A binder to this site on a DUF5675 family protein from Prevotellaceae faced a problem of mixed chemistry. The strands and loops of the target present aliphatic and aromatic side chains close to acidic and basic ones, so a partner had to cover nonpolar surface while accommodating nearby charges.

Target sequence: MDLELKRIRVRHDTTDGLLQLSNRLICNTAEYTPRCLENGKYEVKIQLDNAQKRVHLLIIRSNGRKAVGEFVAGNGVFKLKSGSIIVGDYVTWGLCIRSERRFNELTEMFVECLKKNEKIFLEIV

Starting binder, a three-helix minibinder of 86 residues: MVNLEKYSKKELKEIRKDTKKGIKVMEKALNDPFDKKTKELIKSSIKIFKVFKKLTIAVEKNKPKTVERLKKRIKKLAKESEKLSQ

The predicted pose of the binder on its target:
Amino acid sequence: MDLELKRIRVRHDTTDGLLQLSNRLICNTAEYTPRCLENGKYEVKIQLDNAQKRVHLLIIRSNGRKAVGEFVAGNGVFKLKSGSIIVGDYVTWGLCIRSERRFNELTEMFVECLKKNEKIFLEIV
Amino acid sequence: MVNLEKYSKKELKEIRKDTKKGIKVMEKALNDPFDKKTKELIKSSIKIFKVFKKLTIAVEKNKPKTVERLKKRIKKLAKESEKLSQ
């Protein structure tokens, strides 16, 4: 699975993007500009946190072993940890809604891909 | 902007609840050590979400004059936010 994050608006504090698979829009994205990941190629892995009953959609640099970011549910970019990417439906500058729904949909897509023993790659452009 | 007219009443209520949650998160963020410009952007974002919450109600209740007025207000607030972000 080869995902592309296309950043379409870059501002001092908010970066809005499109998460795409091939030519299909998956969802909108929002990032806190000072804490954006560098452009480049990454791998996405799923980590289950059974103690917290959470799913983490980790973003790993292609030549690295530790996560440098993650896809998250959220409504605004403020307070985002470094390398976090909000998924959701665009309202305006750095603001999304339906973020938990889009996060769950993305998680299901990634789970189905990994069940087929296929890797998930992300290119940020 | 997301098209609210496509959603059912149940979905609009879920969106409104999510919007309320976002307002609370952003209000708490004002207590963090952001610079003045970022705090003004957070305040602007809170204002936009408050109007957006009202928009979900107007769409649910099928009040087209109110819907149009609230959409225009969000567009104005978004332009003001754009100037703050420079």
């Amino acid at each position: 699975m080869d995902l592309e994050l296309k950043r379409i608006r870059v501002r001092h504090d908010t970066t809005d993007g499109l998460l795409q698979l091939s030519n299909r829009l998956i969802c909108n994205t929002a990032e806190y500009t000072p804490r954006c990941l560098e452009n480049g190629k990454y791998e996405v892995k799923i980590q289950l946190d059974n103690a917290q009953k959470r799913v983490h959609l980790l973003i790993i640099r292609s030549n690295g072993r530790k996560a440098v970011g993650e896809f998250v549910a959220g409504n605004g970019v403020f307070k985002l940890k470094s390398g976090s990417i909000i998924v959701g439906d665009y309202v305006t500058w750095g603001l999304c809604i339906r973020s938990e729904r889009r996060f769950n949909e993305l998680t299901e897509m990634f789970v189905e891909c990994l069940k087929k023993n296929e890797k998930i790659f992300l290119e940020i452009v | 902007m997301v098209n609210l007219e496509k959603y059912s009443k149940k979905e609009l209520k879920e969106i409104r609840k999510d919007t309320k949650k976002g307002i609370k998160v952003m209000e708490k963020a004002l207590n963090d050590p952001f610079d003045k410009k970022t705090k003004e952007l957070i305040k602007s974002s809170i204002k936009i979400f408050k109007v957006f919450k009202k928009l979900t109600i107007a769409v649910e209740k099928n009040k087209p004059k109110t819907v149009e007025r609230l959409k225009k207000r969000i567009k104005k607030l978004a332009k003001e936010s754009e100037k703050l972000s420079q």

All structures and outcomes described here were computed, and none was confirmed by experiment. Each step was made on the reference, the best design up to that point, and compared with it.

## Step 1: M1L and S85Y

Introducing M1L and S85Y sharply lowered predicted binding. At opposite ends of the binder, M1 had rested on target V91 and S85 against target R11. The variant had no reliable bound structure. Tyrosine may have been too bulky beside R11, but the two substitutions could not be separated, and both were discarded.

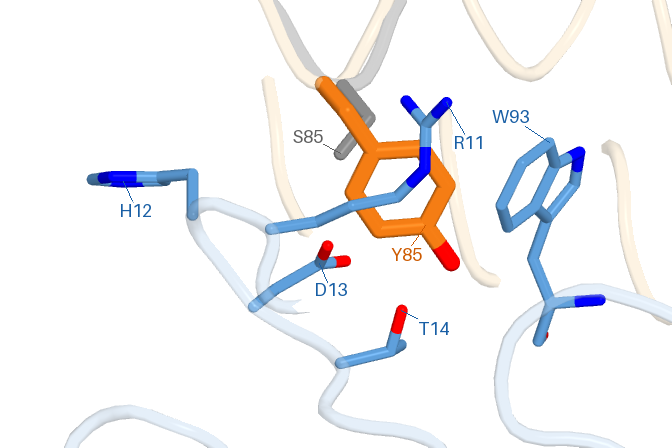
S85Y, overlaid on the earlier pose near target R11, H12, D13 and W93, with the old side chain gray, the new one orange and target residues blue. The close-ups each come from a single predicted structure, whose polar contacts are dashed; the text counts only contacts that most of the models share.

## Step 2: I48Q and F52L

With I48Q and F52L adopted in the second helix, the target was predicted to be held more weakly. Binder I48 had lain against target T92 and L95, whereas glutamine offered only a hydrogen bond to T92. Leucine at 52 kept target V91 but no longer reached I97. The polar bond apparently did not repay the lost nonpolar contact, and the reference stood.

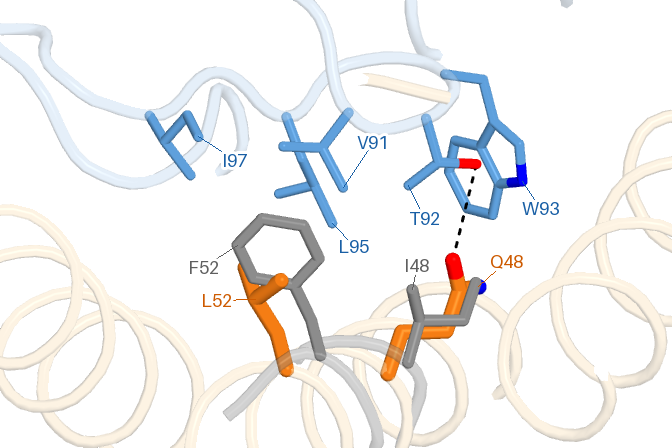
I48Q and F52L with target V91, T92, L95 and I97.

## Step 3: D32G and I48L

Against the reference, the D32G and I48L variant tied on predicted affinity. Glycine gave up the salt bridge from the binder's loop to target K79, while leucine preserved the contacts of isoleucine with target T92 and L95. The bridge seemed dispensable, although new contacts elsewhere may have compensated. Neither substitution was kept.

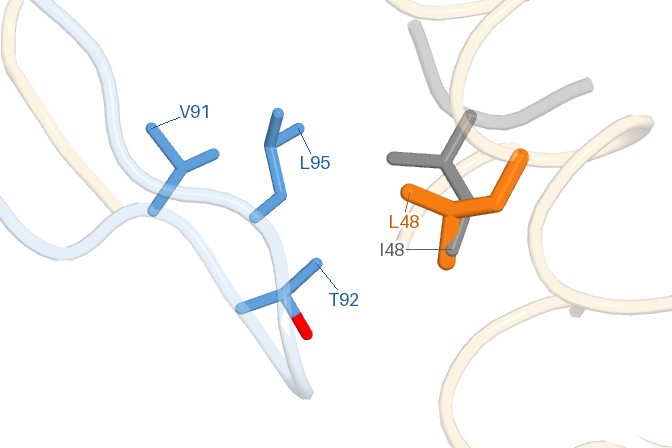
I48L with target V91, T92 and L95.

## Step 4: I15M and E82K

In the model, I15M and E82K left the binder holding the target far less tightly. Binder I15, in the first helix, had touched target I97 and R98, and E82, in the third, had touched target W93. No dependable complex emerged. Lysine may have been repelled by target R9 and R11, though methionine could also have contributed. The pair was dropped.

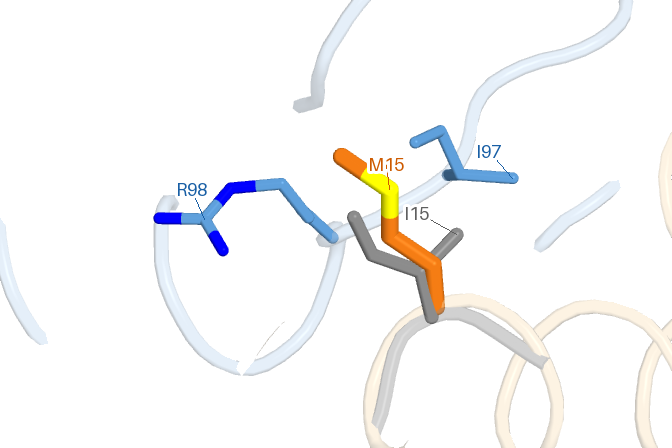
I15M, overlaid on the earlier pose beside target I97 and R98.

## Step 5: L41M and F52L

With L41M and F52L, the binder was expected to bind much as before. In the second helix, residue 41 exchanged contact with target D13 for contact with F78, a plausible partner for a flexible nonpolar chain. L52 only grazed target V91 and I97. Polar contacts appeared elsewhere as the binder's V2 lost its backbone bond to target Y90, so gains and losses may have balanced. The reference was unchanged.

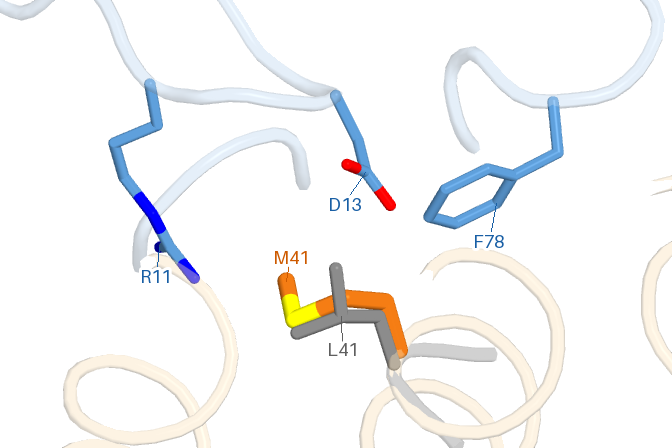
L41M with target R11, D13 and F78.

## Step 6: L41D

Introducing L41D alone greatly reduced predicted binding. Binder L41 had lain against target D13, and with aspartate there the model found no convincing arrangement. The likely cause was a carboxylate placed beside another carboxylate, together with the loss of nonpolar surface near target F78. Leucine was retained.

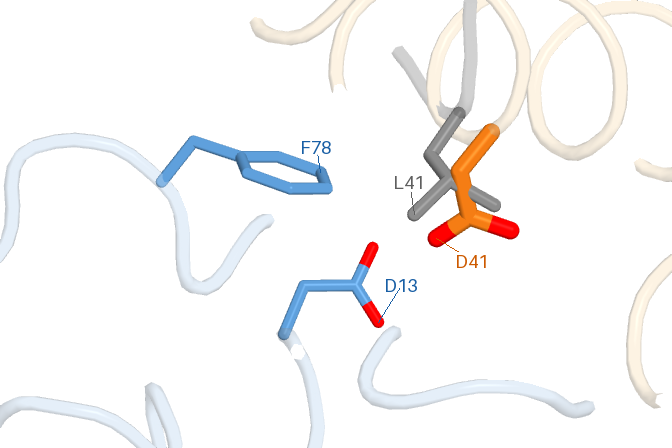
L41D with target D13 and F78.

## Step 7: F49R and F52M

When F49R and F52M were adopted, the target was predicted to be held about equally tightly. Binder F49 had spanned target N75, V91, L95 and I97. Arginine kept L95 and hydrogen-bonded to the N75 backbone, while M52 maintained contact with V91 and I97. Binder D18 lost its hydrogen bonds, and binder E11 gained a salt bridge to target R98. The long arginine chain may have partly replaced the ring, but the pair was not carried forward.

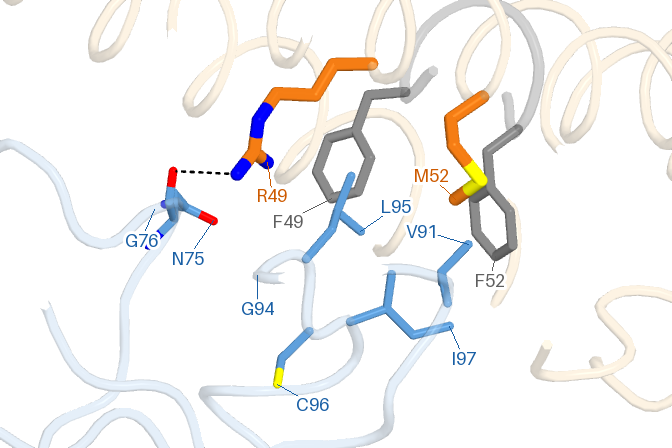
F49R and F52M with target N75, V91, L95 and I97.

## Step 8: D32E

Compared with the reference, the D32E variant was level on predicted affinity. The longer acid in the binder's loop scarcely met target K79, and the salt bridge disappeared. As in step 3, this suggested that the ion pair contributed little, as is common where water competes for both charges. Aspartate stayed.

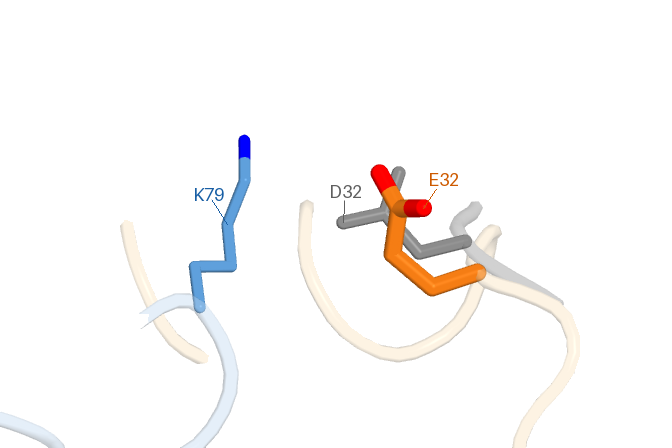
D32E beside target K79.

## Step 9: I42A

The model indicated that I42A left the binder holding the target about as tightly. Alanine in the second helix still touched target F78, and binder M26 now met the same ring. A neighbour may thus have made up for the smaller side chain. The substitution was not kept.

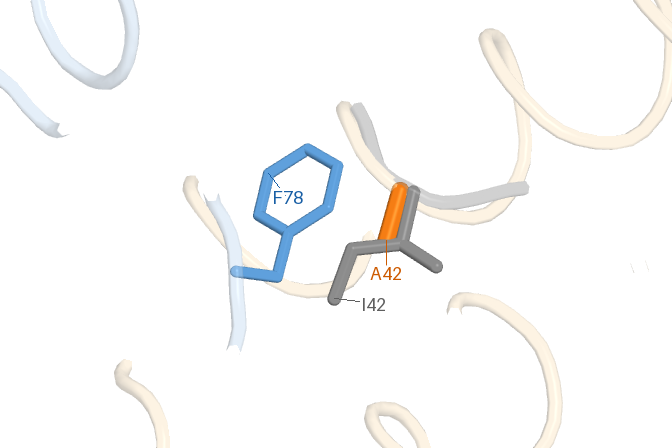
I42A beside target F78.

## Step 10: D18W and L41P

With D18W and L41P, the binder was expected to bind far less avidly. Binder D18 had hydrogen-bonded to target N75 and the R98 backbone, and L41 had touched target D13. No trustworthy complex was obtained. Proline could have disrupted the second helix, and tryptophan could have crowded a polar site. Both were set aside.

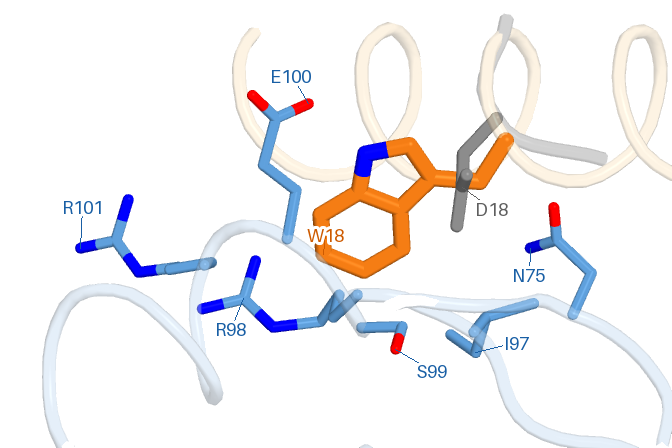
D18W, overlaid on the earlier pose near target N75, I97, R98 and E100.

## Step 11: I48A

Introducing I48A left predicted binding essentially intact. Alanine at this binder position lost target L95 and only brushed T92, so bulk was apparently not essential. Since leucine had also been tolerated, the decline in step 2 may have reflected the polarity of glutamine or its combination with F52L. Isoleucine remained.

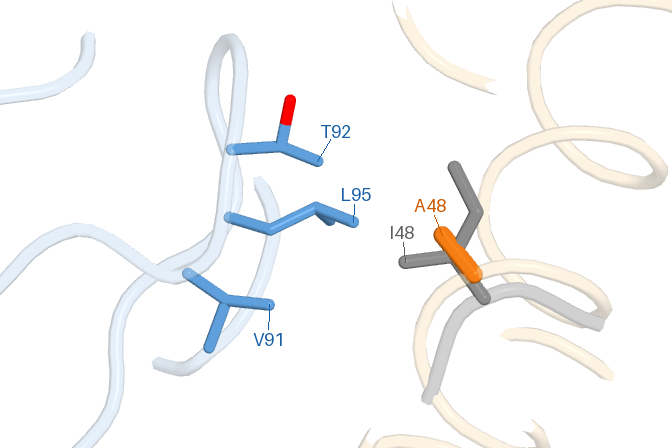
I48A with target V91, T92 and L95.

## Step 12: Y7F

Once Y7F was adopted, the target was predicted to be held much more tightly. The ring, in the binder's N-terminal loop, lay against target R98 both before and after. Removing the hydroxyl may have lowered the cost of shedding water there. Far away, binder E82 left target W93 and formed a salt bridge with R9. These contacts did not clearly explain so large a gain. The variant became the reference.

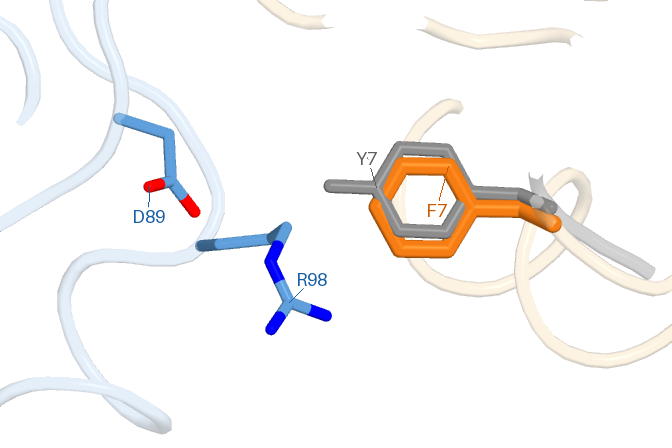
Y7F with target D89 and R98.

## Step 13: T38D

Against the new reference, the T38D variant lost heavily on predicted affinity. Binder T38, early in the second helix, had touched target F78, while aspartate instead hydrogen-bonded to target Y32. Binder V2 and F52 lost target I97, and the bridge from binder E82 to target R9 broke. A charge beside the F78 ring plausibly unsettled the wider interface. Threonine was retained.

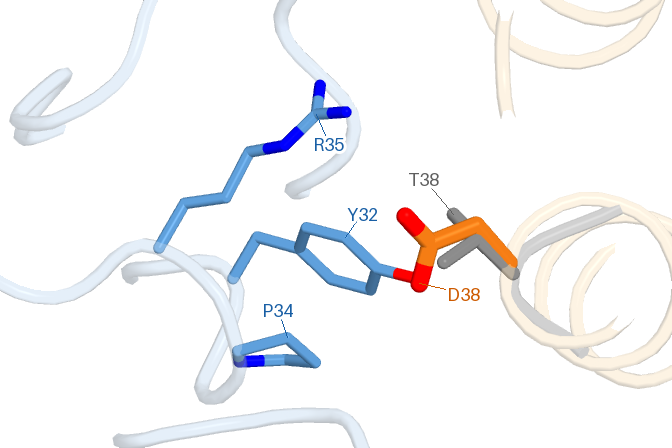
T38D near target Y32, P34 and R35, with the old binder overlaid on the new pose.

## Step 14: L41F and F52W

By prediction, L41F and F52W left the binder holding the target about as tightly. Binder F41 kept leucine's contacts with target D13 and F78 and added T14, while W52 covered target V91 and I97 as phenylalanine had. Both sites seemed to have room for larger rings without rewarding them. The reference stood.

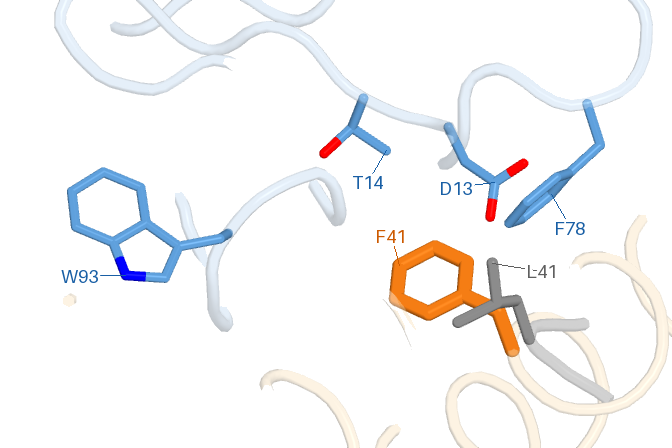
L41F with target D13, T14, F78 and W93.

## Step 15: V2I and V25N

With V2I and V25N, the binder was expected to bind more avidly. Binder I2 kept the backbone hydrogen bond to target Y90 and the contact with D89, but lost I97. In the first helix, neither valine nor asparagine at 25 touched the target consistently. The contacts did not account for the gain, and neither substitution could be credited alone. Both entered the reference.

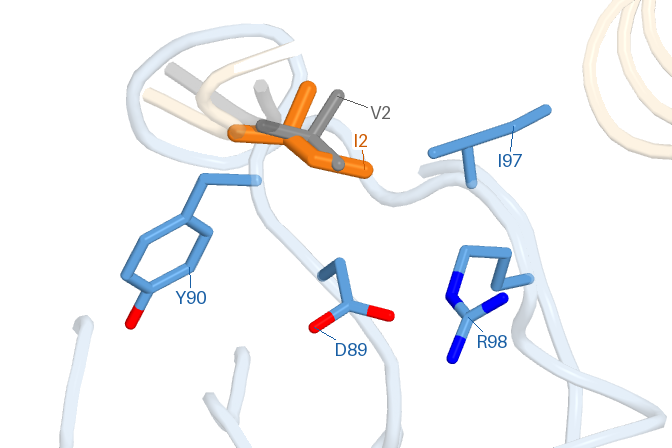
V2I with target D89, Y90, I97 and R98.

## Step 16: E82D

Introducing E82D left predicted binding about the same. In the reference, binder E82 had formed salt bridges with target R9 and R11, and the shorter aspartate reached only R9. Keeping the negative charge seemed to matter more than its reach. The substitution was not adopted at this step.

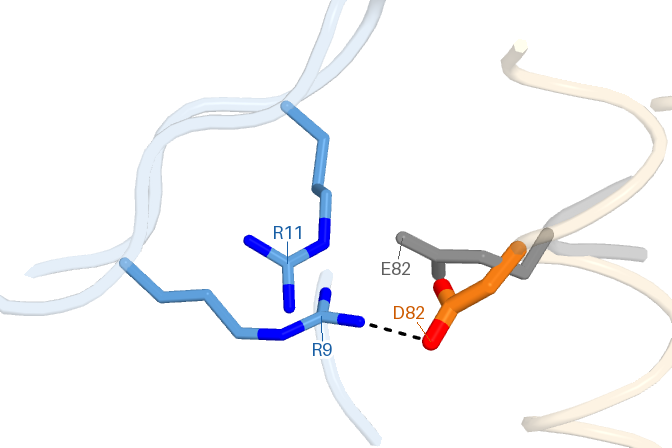
E82D with target R9 and R11.

## Step 17: S81R and E82D

When S81R and E82D were adopted together, the target was predicted to be held more tightly. Binder S81, in the third helix, had made no lasting contact. Arginine formed a salt bridge with target D13, hydrogen-bonded to the W93 backbone and lay against L95, using both its charged tip and its aliphatic stem. Binder D82 paired with target R9 and R11. Because E82D alone had been neutral, arginine was the likely source of the gain. Both were kept.

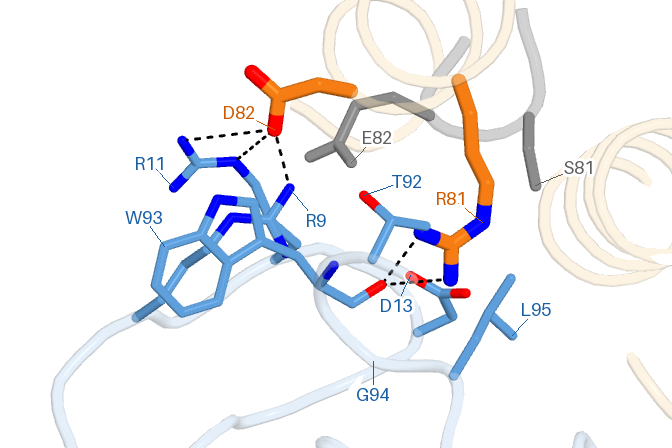
S81R and E82D with target R9, R11, D13, W93 and L95.

## What the site favored

The design from step 17 was the best overall. It carried V2I, Y7F, V25N, S81R and E82D, and its predicted binding was far stronger than that of the starting binder.

Final binder: MINLEKFSKKELKEIRKDTKKGIKNMEKALNDPFDKKTKELIKSSIKIFKVFKKLTIAVEKNKPKTVERLKKRIKKLAKERDKLSQ

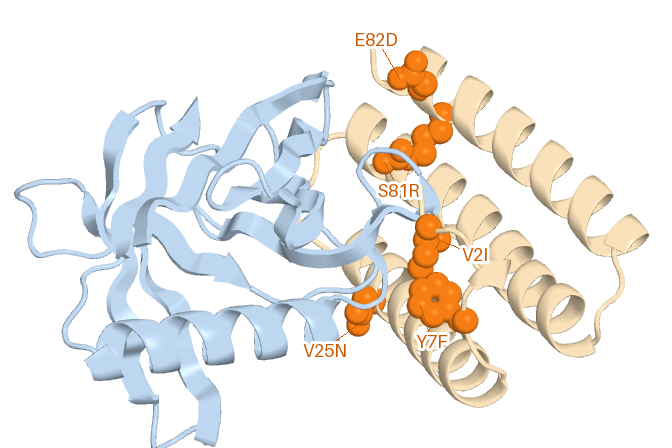
The final complex, with the target pale blue, the binder pale orange and the side chains that differ from the start as orange spheres.

The predictions favored a largely nonpolar second helix, with binder positions 48, 49 and 52 covering target V91, T92, L95 and I97, and positions 38 and 42 meeting target F78. Size was flexible at 41, 42, 48 and 52, and even arginine was tolerated at 49 alongside M52. At the binder's N-terminus, they favored phenylalanine at 7 against target R98, with the backbone of residue 2 bonded to target Y90. I2 and N25 were favored as a pair, and N25 finally hydrogen-bonded to the target's N75 backbone.

On the third helix, the predictions favored complementary charges: arginine at 81 for target D13, and an acid at 82 for target R9 and R11. The salt bridge to target K79 appeared optional. The clearest things to avoid were aspartate at binder position 38, near target F78, and at 41, beside target D13. Glutamine at 48, lysine at 82, proline at 41 and large rings at 18 or 85 were also suspect, although each was tested only with a second substitution.